User: The target is a Knr4/Smi1-like domain-containing protein from Bacteroidota.

Target sequence: MLDFIERYFHSTDEGGMGSNVPASNEQISKLEDQLNLIFPNDYKEFLKFSNGFEGLINGFVVSFCPVEQIFQNTQINCGKFFPWAIYIGTNVNVEMFVIDKRQKPYQFGLLPFIAEANDFIPLGNTFERFIERLYNNTAFKRR

Starting binder: RSRLRAAEARAKHEAMQLVVPVYREGEPSDEELAEVAEAVSRFASVPGLAESLVELLRSADPGDPELRDELRRLAEDIQ

Folding the sequences together gives this model.
Amino acid sequence: MLDFIERYFHSTDEGGMGSNVPASNEQISKLEDQLNLIFPNDYKEFLKFSNGFEGLINGFVVSFCPVEQIFQNTQINCGKFFPWAIYIGTNVNVEMFVIDKRQKPYQFGLLPFIAEANDFIPLGNTFERFIERLYNNTAFKRR
Amino acid sequence: RSRLRAAEARAKHEAMQLVVPVYREGEPSDEELAEVAEAVSRFASVPGLAESLVELLRSADPGDPELRDELRRLAEDIQ
């Protein structure tokens, strides 16, 4: 089990969590081929554990795409403007969560929807580190 | 506090999704501008805000840095 999910993710009954079928290894591998990358291992474990998520991190709304929506949302939200970015979710506000594949190891981070490439804020090369830094980042620091 | 703002965050996000293609491509249609105005009016009750935003979007070049900065400032202030 991914212990950091229980630590940082707080579900709500109304968080839009219909029953998502856990992602299969086949779905993930197909997506990796389409996007020409290998996802970090703990992110793949997350997709197989919870295929997407809508709820709270540190009291702020977040939404992570199920595996079936990542390719289309990447095309819509990143496309030609950010060909290096893979869309994996949003803070349901003004920032998207992306994986930056320009360098290895890949970085998870924040990219405003209205942005230039220089606005990307790297927050870690594992999903756990990214979530920890979202929890602790200044955008969520009102405690 | 944060849970009470879930509906506001969703409404703001939906408006942002209508603004992004206009900002990126420019030359918005009247229909696109009307959709933006309606979406903004749902989450921001500030008189004149939707009109001001539509005027900014109508007059700017695609990807204009000044428009980018203004849109980001407005999004933060409405929170």

Reply: The structures and binding effects here are all model predictions, so experiments might show something different.

User: Suppose Arg68→His goes into the binder. What happens to binding?

Reply: It would probably weaken. Arg68, on the binder's fourth helix, lies against target Ile114, Ala115 and Glu116 and forms a salt bridge with Glu116. Shorter, mostly neutral histidine is unlikely to replace that bridge, and the variant cannot be placed reliably. The starting design remains the reference.

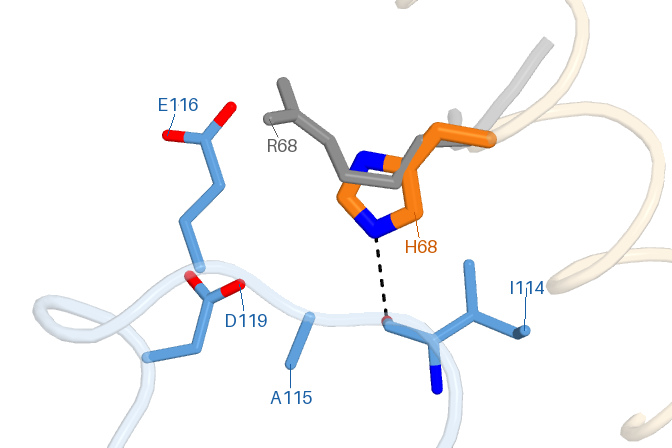
Arg68→His near target Ile114, Ala115, Glu116 and Asp119, with the old side chain gray, the new one orange and target residues blue. Dashes in these pictures mark polar contacts in a single prediction; the description keeps to bonds found in a majority of the models.

User: Would swapping the reference for the Arg72→Tyr variant improve binding?

Reply: No, a setback is predicted. One helical turn further along, Arg72 touches target Ile114 and pairs with Asp119. Tyrosine has no positive charge to offer that aspartate, a plausible cause, though the variant's placement is too uncertain to tell. Arg72 stays.

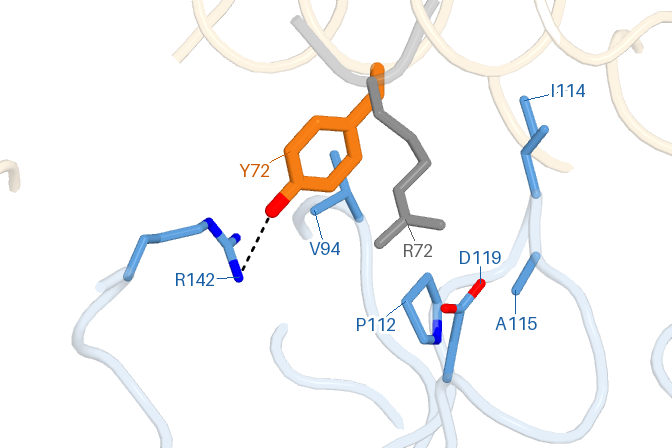
Arg72→Tyr near target Pro112, Ile114 and Asp119.

User: Consider His13→Val. Does it raise, lower or preserve binding?

Reply: It is predicted to lower it. His13, on the first helix, rests on target Thr90, Val92 and Phe113. Valine probably covers too little of that patch, and it suits helices poorly. No dependable binding arrangement emerges, so the reference stands.

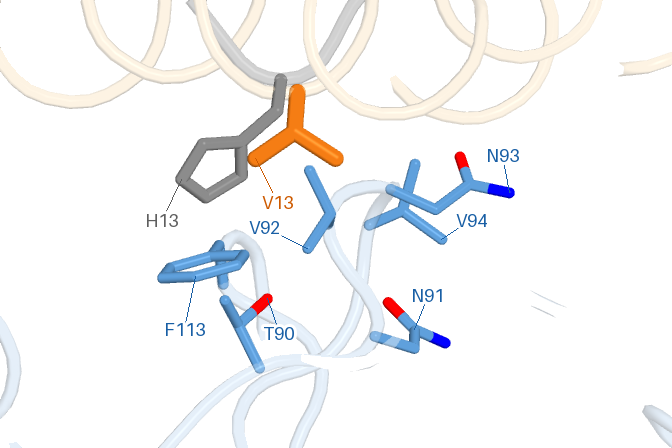
His13→Val, laid onto the earlier design's pose, near target Thr90, Val92 and Phe113.

User: Is the binder worse than the reference after Ser2→Ala/Arg24→Asp?

Reply: Yes, it is expected to bind worse, and the pair is dropped. Ser2, in the opening loop, has no lasting contact. Arg24, on the first helix, meets target Phe81 and hydrogen-bonds to the backbone of Asn77 and Phe113, which short, acidic aspartate could hardly do. That makes it the likelier culprit, but the mutations come together and the variant's position is unresolved.

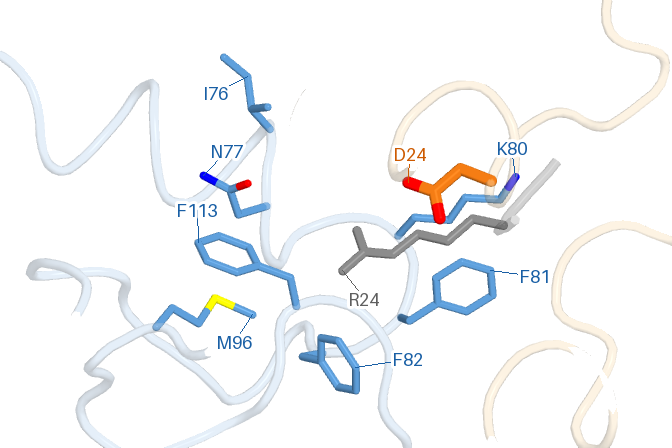
Arg24→Asp near target Asn77, Phe81 and Phe113.

User: I'm thinking about Pro21→His. Worth it?

Reply: Probably, yes. A gain in binding is predicted, and this becomes the reference. Neither residue holds a contact with the target, but removing a proline may relax the first helix. Nearby Arg24 gains contact with target Asn77 and a hydrogen bond to the Ile76 backbone, while binder Pro62 reaches Phe81. Meanwhile, binder Lys12 lets go of Asn93, and Met16 of Ile114.

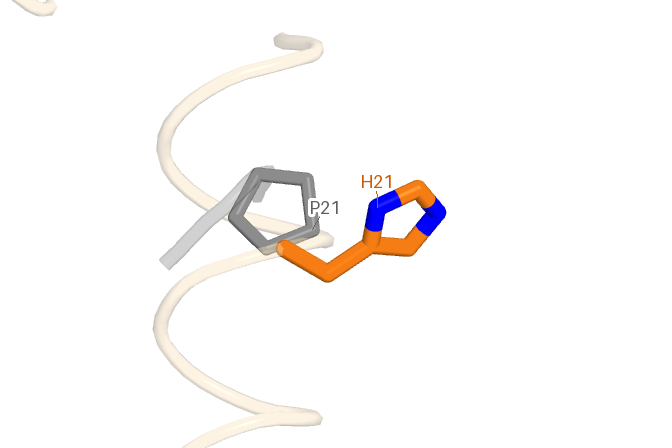
Pro21→His, with no target residue close enough to draw.

User: What would happen with Ala6→Leu/His13→Trp?

Reply: Binding would likely improve, making this the new reference. On the first helix, Ala6 only grazes target Val61, whereas leucine lies against Thr12, Glu14 and Val61. Tryptophan keeps histidine's contacts with Thr90, Val92 and Phe113, and leans on Asn93 in place of a hydrogen bond to its backbone. Arg24 loses its bond to Ile76. More buried nonpolar surface probably outweighs these losses, though neither mutation can be credited alone.

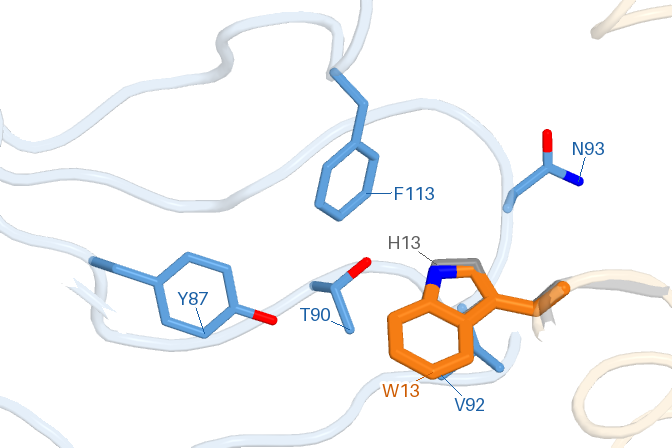
His13→Trp near target Thr90, Val92, Asn93 and Phe113.

User: Would switching to the Arg5→Lys variant be an improvement?

Reply: No, it is predicted to be a lateral move, so Arg5 stays. This loop arginine hydrogen-bonds to the backbone of target Gly59, while lysine finds no regular partner. The bond apparently contributes little.

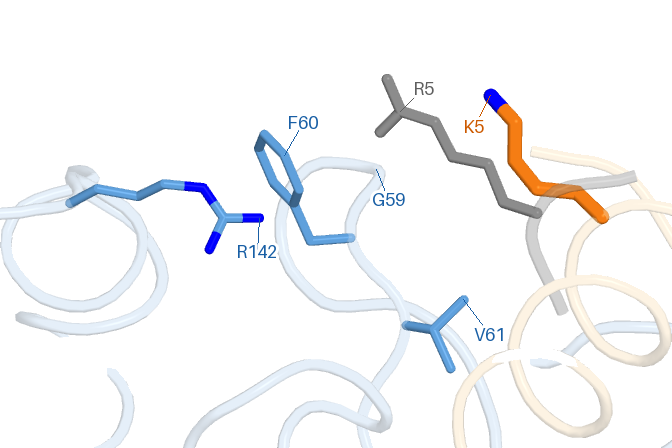
Arg5→Lys near target Gly59, Phe60 and Val61.

User: Does Arg72→Lys raise, lower or preserve binding?

Reply: It lowers predicted binding, and the reference is unchanged. Lysine touches target Pro112 and Ile114, but loses arginine's salt bridge with Asp119 and its hydrogen bond to the Ile114 backbone. Positive charge alone seems insufficient: arginine's longer reach and broad guanidinium group probably matter.

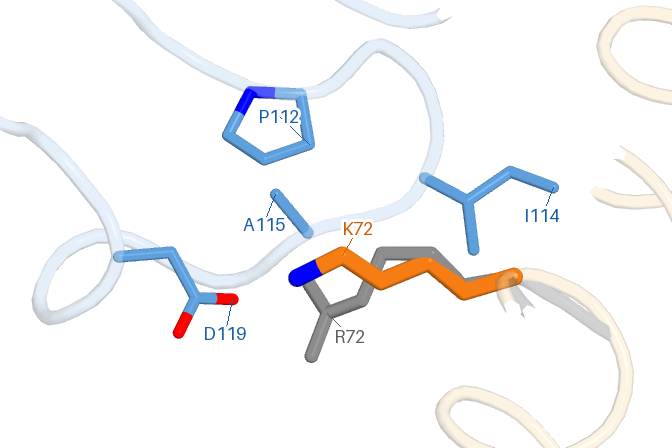
Arg72→Lys near target Pro112, Ile114 and Asp119.

User: Is the binder worse after Leu6→Arg/Met16→Ala?

Reply: Yes, it is predicted to bind far worse, so both are discarded. Arginine puts a charge where Leu6 meets target Thr12, Glu14 and Val61. Alanine removes most of the side chain with which Met16, also on the first helix, reaches Phe113. Either loss of nonpolar contact could be responsible, and no trustworthy arrangement is available to distinguish them.

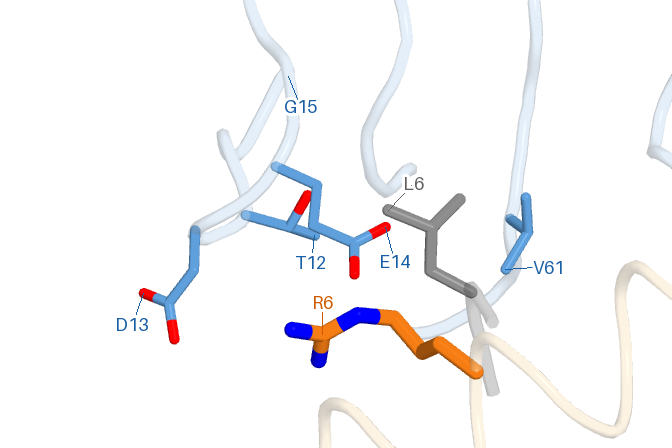
Leu6→Arg near target Thr12, Glu14 and Val61.

User: How about Leu71→Val? Is it worth making?

Reply: Probably, since binding is predicted to rise, and it becomes the reference. Leu71, on the fourth helix, sits against target Ile114, which valine only brushes, while binder Met16 gains contact with Asn93. The smaller residue may let the helices settle differently, but the contacts do not clearly explain the gain.

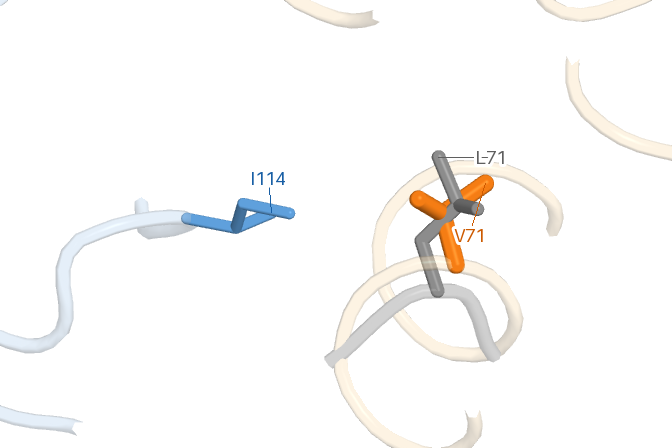
Leu71→Val beside target Ile114.

User: Suppose Met16→Phe/Gln79→Met is introduced. What happens?

Reply: Binding would likely strengthen, and both mutations carry forward. Phe16 keeps methionine's contacts with target Val94 and Phe113 but gives up Asn93. At the binder's tail, Met79 retains glutamine's contact with Asn93 and adds Val94. Binder Trp13 also gains a hydrogen bond to the Asn93 backbone. An aromatic ring and a flexible nonpolar chain plausibly suit this greasy patch, though their shares cannot be separated.

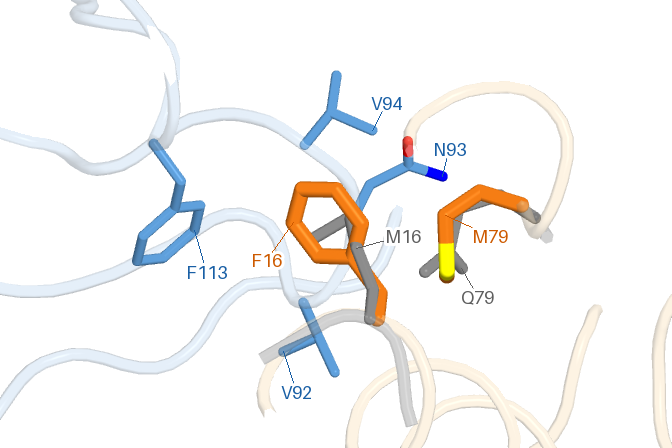
Met16→Phe/Gln79→Met near target Val92, Asn93, Val94 and Phe113.

User: Would the Ala7→Leu/Tyr23→Phe variant improve on the reference?

Reply: No, predicted binding is about level, so it is not adopted. Both sit on the first helix. Ala7 hydrogen-bonds through its backbone to target Glu14, which leucine only skims. Phe23 meets Ile114 just as tyrosine does, suggesting that the hydroxyl is dispensable.

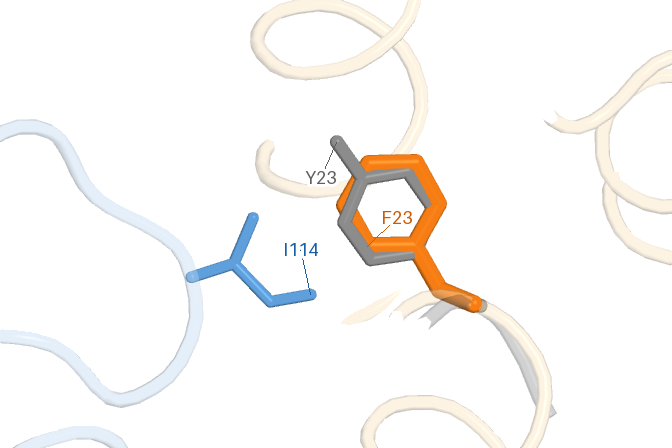
Tyr23→Phe beside target Ile114.

User: Consider Arg5→Ala. Which way does binding go?

Reply: It is expected to be preserved, and the reference stays. Arg5 by now only brushes target Glu14. Alanine makes no consistent contact, and binder Leu6 slips off Val61. As with lysine, position 5 seems to matter little.

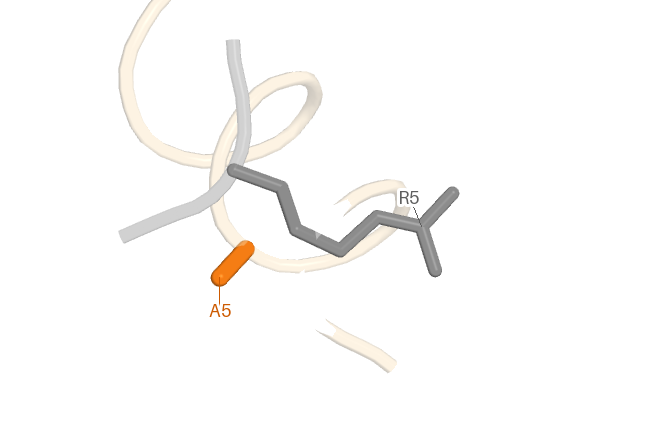
Arg5→Ala, with the old binder laid onto the new pose and no target residue near enough to draw.

User: Is the binder worse after Leu4→Met/Ala7→Ile?

Reply: No, it is predicted to bind about the same, and the reference holds. Leu4, in the opening loop, has a glancing contact with target Val61, and Ala7 has its backbone bond to Glu14. Neither replacement stays in touch with the target, so these contacts look peripheral.

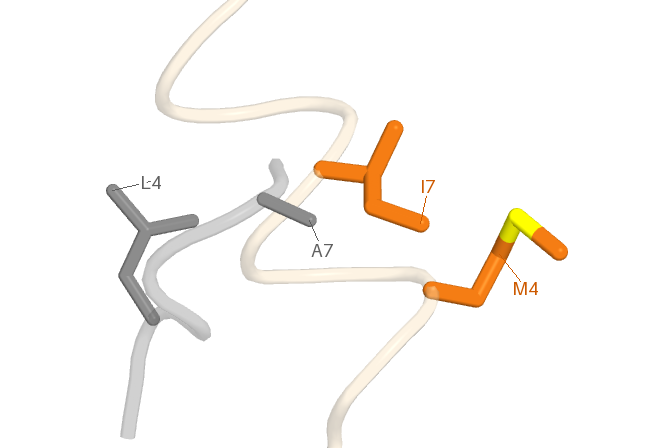
Leu4→Met/Ala7→Ile, with the old binder laid onto the new pose and no target residue near enough to draw.

User: Is Gly63→Asp worth it?

Reply: Not for binding, as no change is expected, so Gly63 stays. This loop glycine has no persistent target contact, and aspartate just reaches the edge of target Phe81, which offers a carboxylate little.

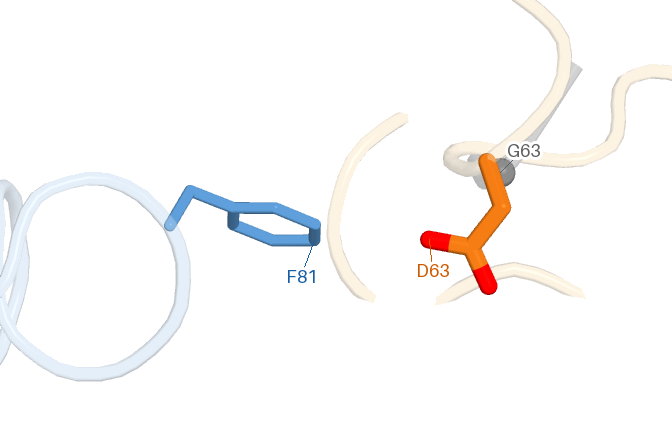
Gly63→Asp beside target Phe81.

User: What would Tyr23→Leu/Arg72→His do to binding?

Reply: It would probably weaken sharply, so the pair is left out. Leu23 still meets target Ile114. His72 also keeps Ile114 and trades Pro112 for Val94, but loses the Asp119 salt bridge. Binder Phe16 gains Ile114, while Arg68 loses contact with Ala115 and Glu116, and Arg24 loses its backbone bond to Lys80. The other replacements of Arg72 point to histidine as a cause, though Leu23 may contribute.

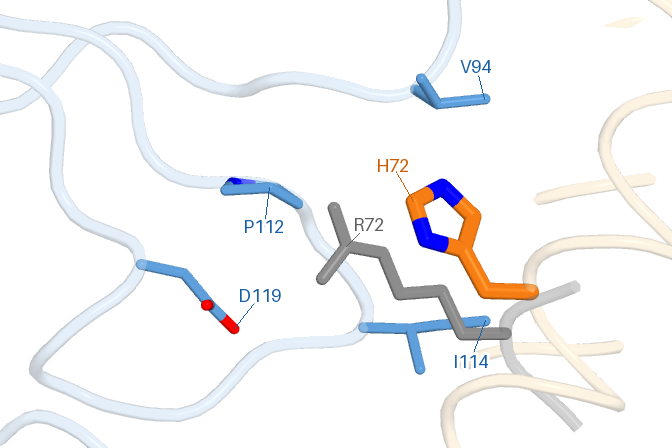
Arg72→His near target Val94, Pro112, Ile114 and Asp119.

User: Which design is best overall?

Reply: The one carrying Ala6→Leu/His13→Trp/Met16→Phe/Pro21→His/Leu71→Val/Gln79→Met. It is predicted to bind far better than the start, with a confidently modelled interface.

Final binder: RSRLRLAEARAKWEAFQLVVHVYREGEPSDEELAEVAEAVSRFASVPGLAESLVELLRSADPGDPELRDEVRRLAEDIM

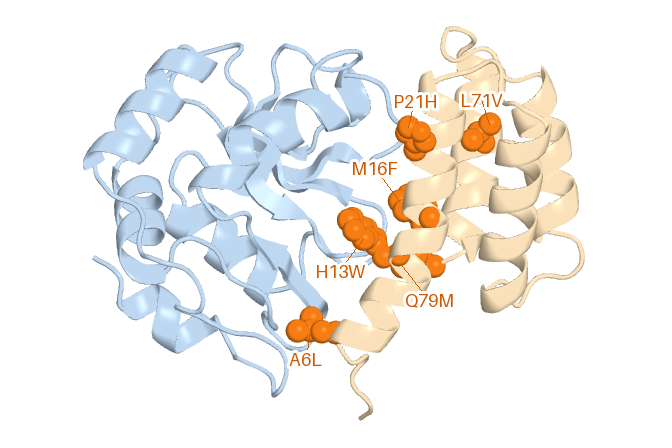
The final complex, with the target pale blue, the binder pale orange and side chains that differ from the start as orange spheres.

User: What does this target want from a binder?

Reply: The predictions favor broad nonpolar coverage of the target's Val92, Val94, Phe113 and Ile114. The binder supplies it with aromatic Trp13 and Phe16, supported by Val20, a ring at 23 and Met79. Leu6 extends that coverage to Val61, although its benefit, like those of Trp13, Phe16 and Met79, is only seen in a pair of mutations.

Around this patch, they favor arginines: Arg68 for target Glu116, Arg72 for Asp119, and Arg24 for hydrogen bonds around Asn77 and Phe113. Arg10 also pairs with Glu54, though no variant tests it. Histidine is preferred to proline at 21, and valine to leucine at 71, while positions 4, 5, 7 and 63 tolerate the changes tried.

They argue against replacing Arg68 or Arg72, even with lysine at 72, and against shrinking position 13. On the less certain evidence of paired mutations, they also disfavor an acid at 24, arginine at 6 and a small side chain at 16.